Side-chain requirements of a nanobody against an ATP cone domain

The site on this ATP cone domain-containing protein from Eubacteriales poses a problem of mixed chemistry. Its largely helical surface sets aliphatic side chains among carboxylates and lysines, so a binder must cover nonpolar patches without stranding nearby charges. The binding effects described here, like the structures, are computed and have not been measured.

Target sequence: MEKIIKRDGSIERFSKAKIEDAVYKSTINSENGIDKKLGKEIAKKVEEIFKSKQKVLTVEEIQDLVEVLLMESDRKDVAKHYIEKKELV

Starting nanobody: QVQLQESGGGLVQAGGSLRLSCAASGRTSSLSYMGWFRQAPGKEREFVATVLLLFDFTVYADFVKGRFTLSRDNAKNMVYLQMNSLKPEDTAVYYCGASNRFRGVRLGEGYNYWGQGTQVTVSS

Numbering is sequential along each chain and follows no antibody scheme. Initially, the nanobody's CDR2 residues L52, F55, F57 and V59 cover a hydrophobic patch around target L65 and V68, while R101 in CDR3 pairs with target D64. Each variant is made from, and compared with, the incumbent, the best design so far. Mutations are always in the binder and are kept only where stated.

1. With G104R+R106L in CDR3, predicted affinity increases. G104 only grazed the target, whereas R104 hydrogen-bonds through its backbone to target E67 and also bonds to the backbone of target I83, despite the like charge of target K86 nearby. L106 retains the arginine's contact with target M71 and adds I83 and a backbone bond to E67. Better anchoring of the loop probably helps, though neither mutation can be credited alone. Both enter the incumbent.

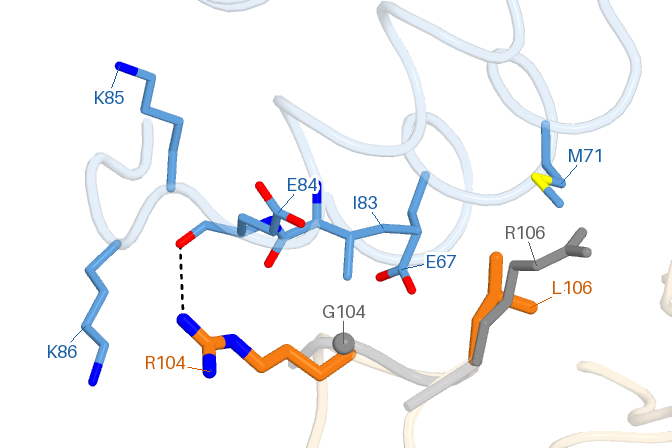
G104R+R106L near target E67, M71, I83 and K86, with the old binder laid onto the new pose, old side chains gray, new ones orange and target residues blue. These views use one predicted model apiece and draw its polar contacts as dashes; a bond that most other predictions lack is treated as absent in the text.

2. L54Q in CDR2 is predicted to impair binding. The leucine lay against target E61 and made a backbone hydrogen bond to target K53. The glutamine variant cannot be placed reliably, which leaves the cause uncertain.

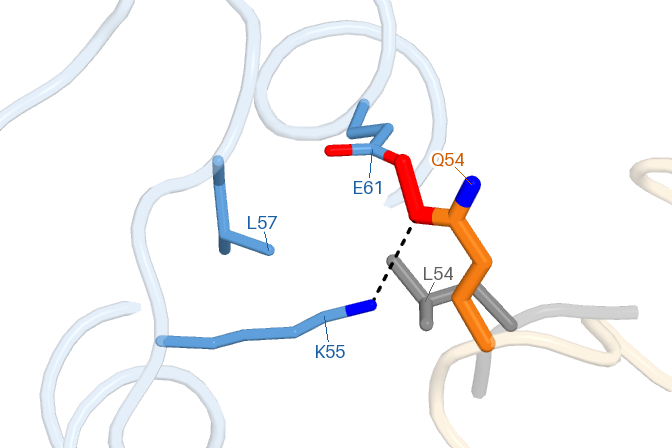
L54Q beside target K55, L57 and E61.

3. F57V in CDR2 comes out ahead in the prediction and is carried forward. Phenylalanine reached target V68, L69 and E72; valine touches only V68, which binder Y33 now also meets. The smaller side chain may let its neighbors settle differently, but the contacts do not readily explain the gain.

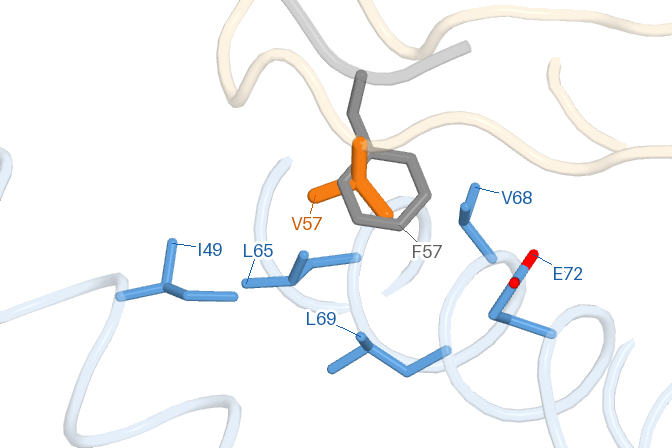
F57V among target L65, V68, L69 and E72.

4. L52M in CDR2 gives a much poorer predicted binder. Methionine meets the same target residues as leucine, D64, L65 and V68, so the contacts offer little explanation. Branched leucine may fit this spot more closely than a flexible chain. New salt bridges from binder R103 and R104 to target E87 do not compensate.

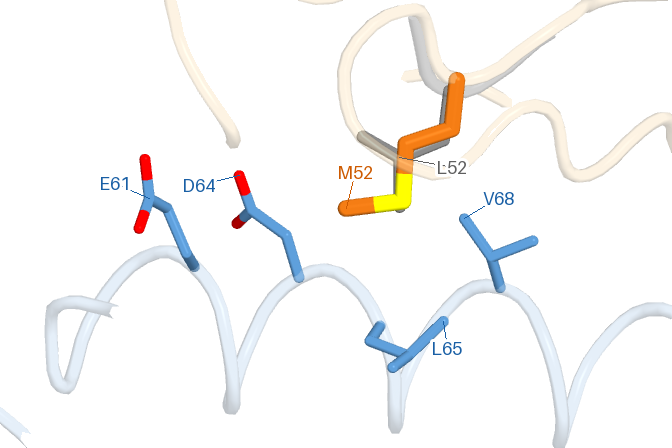
L52M against target D64, L65 and V68.

5. V57T+R103Y is expected to hurt greatly. V57 touched target V68, and R103 in CDR3 lay along target I83 and K86. The pair removes a like charge near K86 but introduces a hydroxyl where valine met a nonpolar surface. Without a dependable model of the complex, the two effects cannot be separated.

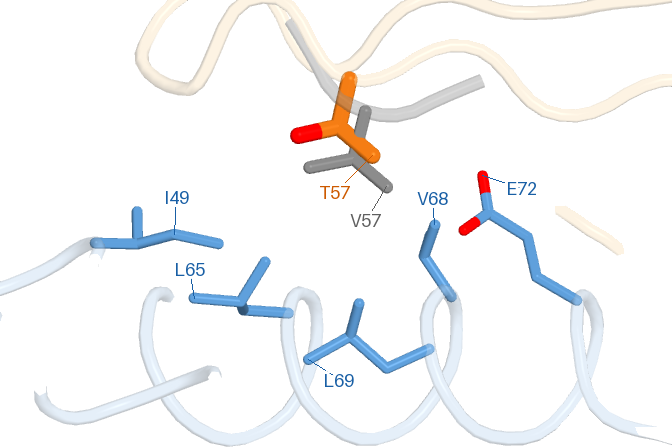
V57T near target L65, V68 and L69.

6. Predicted affinity decreases sharply with L52F+F102V, and the binding mode becomes uncertain. F102 in CDR3 had no persistent partner, while L52 sat against target D64, L65 and V68. Crowding by a ring at position 52 is plausible, but that mutation is not isolated.

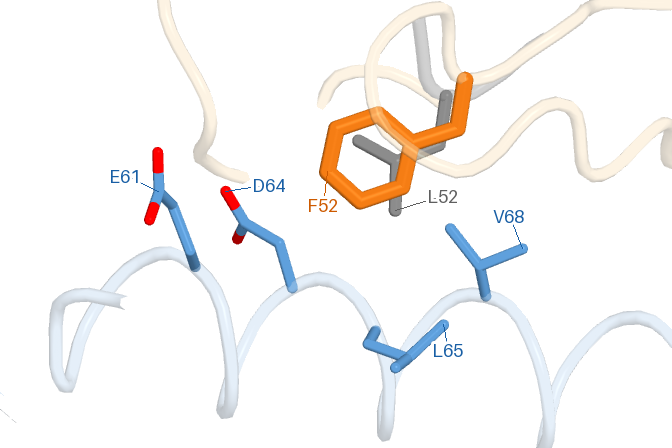
L52F beside target D64, L65 and V68.

7. V57Y comes out behind in the prediction. Tyrosine extends valine's contact with target V68 to I49, L69 and E72, and hydrogen-bonds to E72, while binder L106 loses target I83. Since valine also outperformed phenylalanine, a ring here may be hard to accommodate in the loop as it stands.

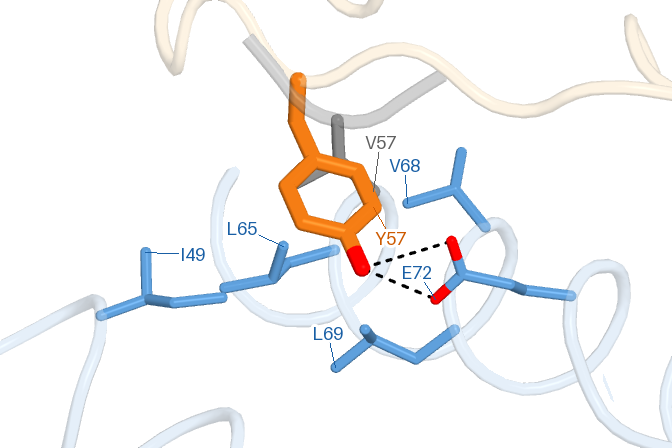
V57Y among target I49, V68, L69 and E72.

8. L54N is predicted to impair binding severely. Asparagine preserves the backbone bond to target K53 and replaces leucine's nonpolar contact with target E61 by a hydrogen bond. However, binder Y33 and V57 both leave target V68, suggesting that in this setting the polar bond comes at the expense of hydrophobic contact elsewhere.

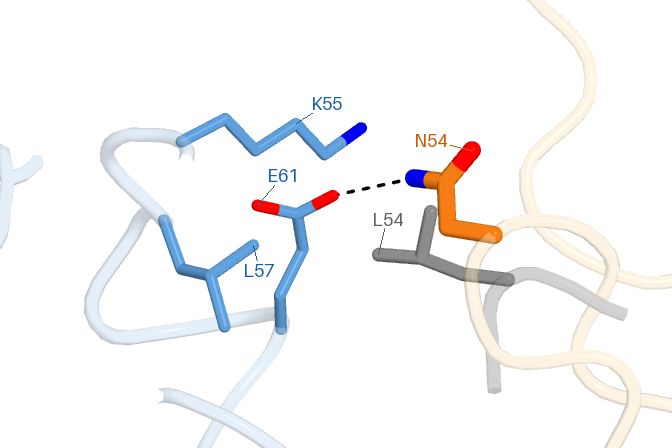
L54N beside target K55, L57 and E61.

9. Y33A in CDR1 falls far behind in the prediction. The ring rested on target D64 and V68, and alanine maintains neither contact. Binder V57 also loses V68, and L106 loses target E67, so the tyrosine may help seat the neighboring loops.

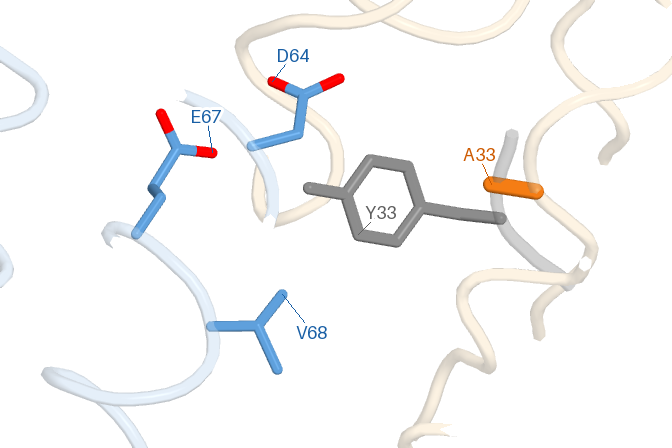
Y33A near target D64, E67 and V68.

10. L107V in CDR3 yields a poorer predicted binder. Leucine reached target K80 and I83, whereas valine, one carbon shorter, has no lasting partner. Lost reach is a likely cause, accompanied by the withdrawal of binder Y33 and V57 from target V68.

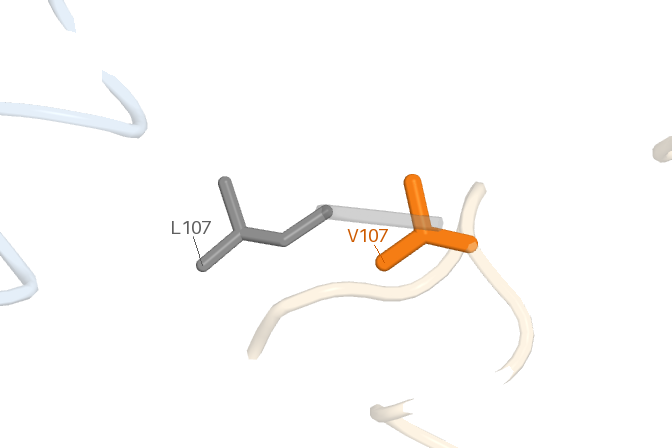
L107V, with the old binder laid onto the new pose and no target residue close enough to be drawn.

11. Y33R+F55D causes a large decrease in predicted affinity, with no trustworthy placement of the binder. Y33 covered target D64 and V68, and F55 in CDR2 spanned target I49, K53, L57, E61 and L65. Both rings become charges, which are costly to bury against aliphatic groups, and the aspartate could also repel E61.

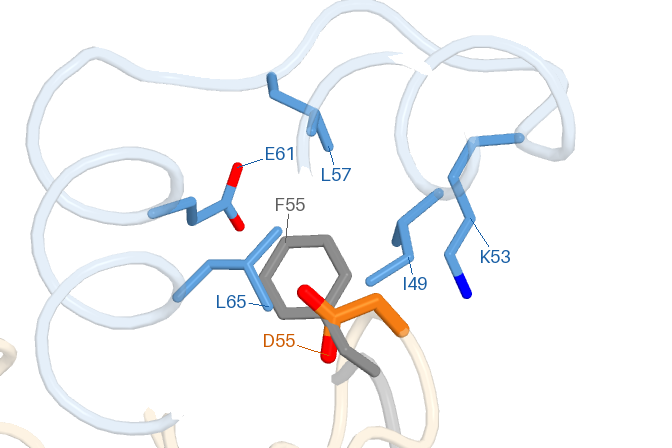
F55D among target I49, K53, L57, E61 and L65.

12. L52R+L106E is expected to hurt badly. L52 touched target D64, L65 and V68, and L106 touched target E67, M71 and I83. The new contacts cannot be resolved, but the pair again brings charge to largely nonpolar patches, including a possible repulsion between binder E106 and target E67.

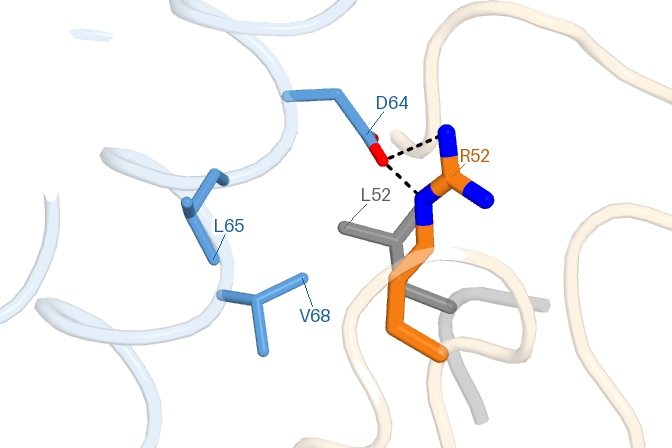
L52R beside target D64, L65 and V68.

13. Y33I+F55S+L107A is a far poorer predicted binder. All three side chains shrink, at positions that met target V68, L65 and I83 respectively, and no convincing complex emerges. The combined loss of nonpolar surface may be responsible.

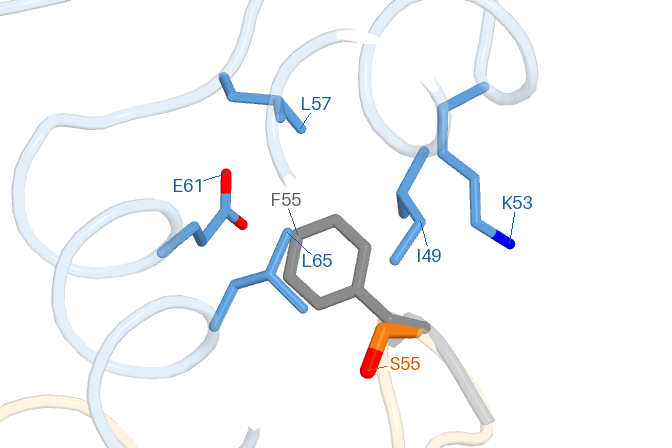
F55S near target I49, L57 and L65, with the variant laid onto the earlier design's pose.

14. F102R leaves predicted affinity essentially unchanged and is not kept. Arginine reaches target E60 and D64, where phenylalanine had no consistent partner, but forms no salt bridge. Proximity to opposite charge is apparently insufficient here.

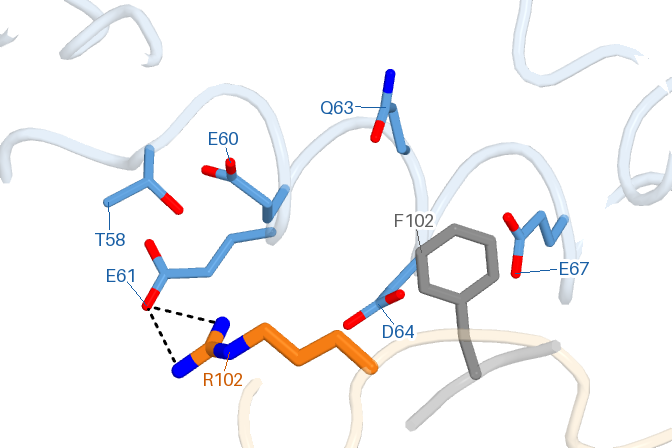
F102R near target E60 and D64.

15. Y33E+L52Y+L54M comes out far behind in the prediction, in a shifted pose. E33 gives up the tyrosine's contacts with target D64 and V68, and Y52 retains V68 but loses D64 and L65. M54 keeps leucine's partners and adds target K55. Poorer coverage of the central helix probably outweighs a new salt bridge between binder R104 and target E67.

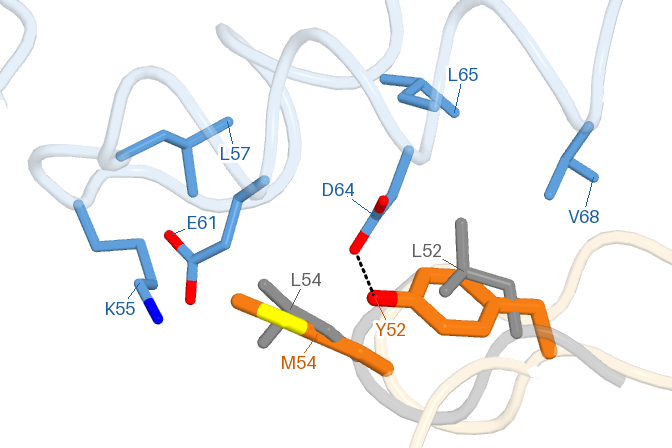
L52Y and L54M near target K55, E61, D64, L65 and V68.

16. L54N+F55V+V57Y is predicted to improve binding greatly and becomes the incumbent. N54 hydrogen-bonds to target E61, and its backbone bond moves from target K53 to K55. V55 keeps target L57, E61 and L65 but relinquishes I49 and K53. Y57 expands from target V68 to I49, L65, L69 and E72, hydrogen-bonding to E72, while binder D56 gains a salt bridge with target K53. L54N and V57Y each hurt alone, so their effects depend on context. The smaller residue at 55 may free room for the tyrosine and let the loop resettle, although F55V is never tested separately.

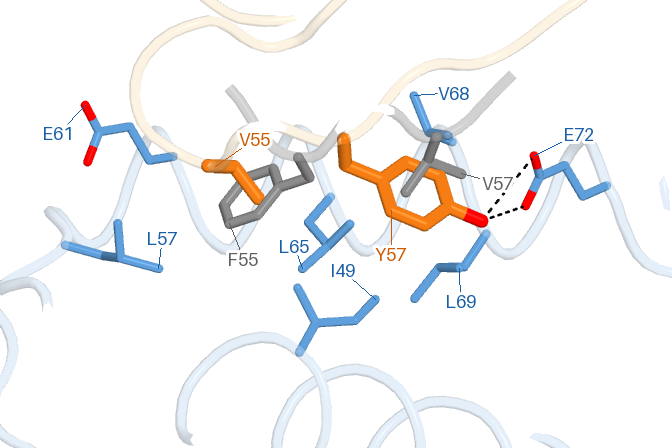
F55V and V57Y among target I49, L57, L65, V68, L69 and E72.

This variant is the best overall, a far better predicted binder than the start, with a confidently modelled interface. Its net mutations are L54N, F55V, F57Y, G104R and R106L.

Final nanobody: QVQLQESGGGLVQAGGSLRLSCAASGRTSSLSYMGWFRQAPGKEREFVATVLLNVDYTVYADFVKGRFTLSRDNAKNMVYLQMNSLKPEDTAVYYCGASNRFRRVLLGEGYNYWGQGTQVTVSS

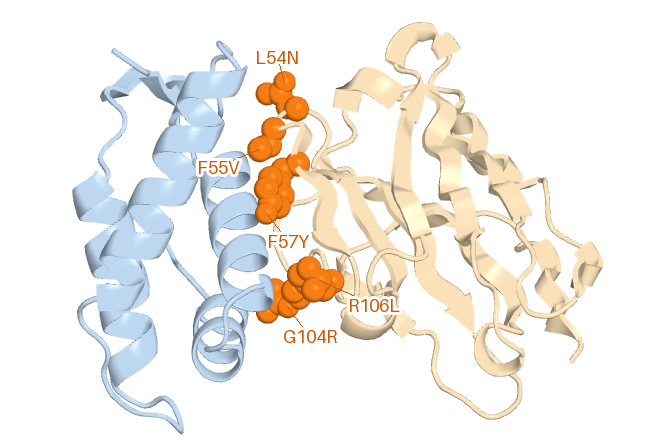
The whole final complex, with the target pale blue, the binder pale orange and side chains that differ from the start as orange spheres.

The predictions favor a CDR2 that covers target L65 and V68 with nonpolar side chains and makes polar bonds around the rim. Binder position 52 does best as leucine, with valine at 59 also meeting V68. Positions 54, 55 and 57 are favored as a set: asparagine bonding to target E61, a compact hydrophobe against target L57 and L65, and tyrosine reaching target E72. Binder D56 and framework D62 pair with target K53 and K76. In CDR3, the favored arrangement has backbone bonds from R103, R104 and V105 to target D64 and E67, with leucine at 106 against target M71. Y33 and L107 are best retained, although neither is a prominent contact in the final model. The predictions argue against replacing L52, against combinations that put charges on the hydrophobic patches, and against introducing N54 or Y57 alone on the strength of an added hydrogen bond.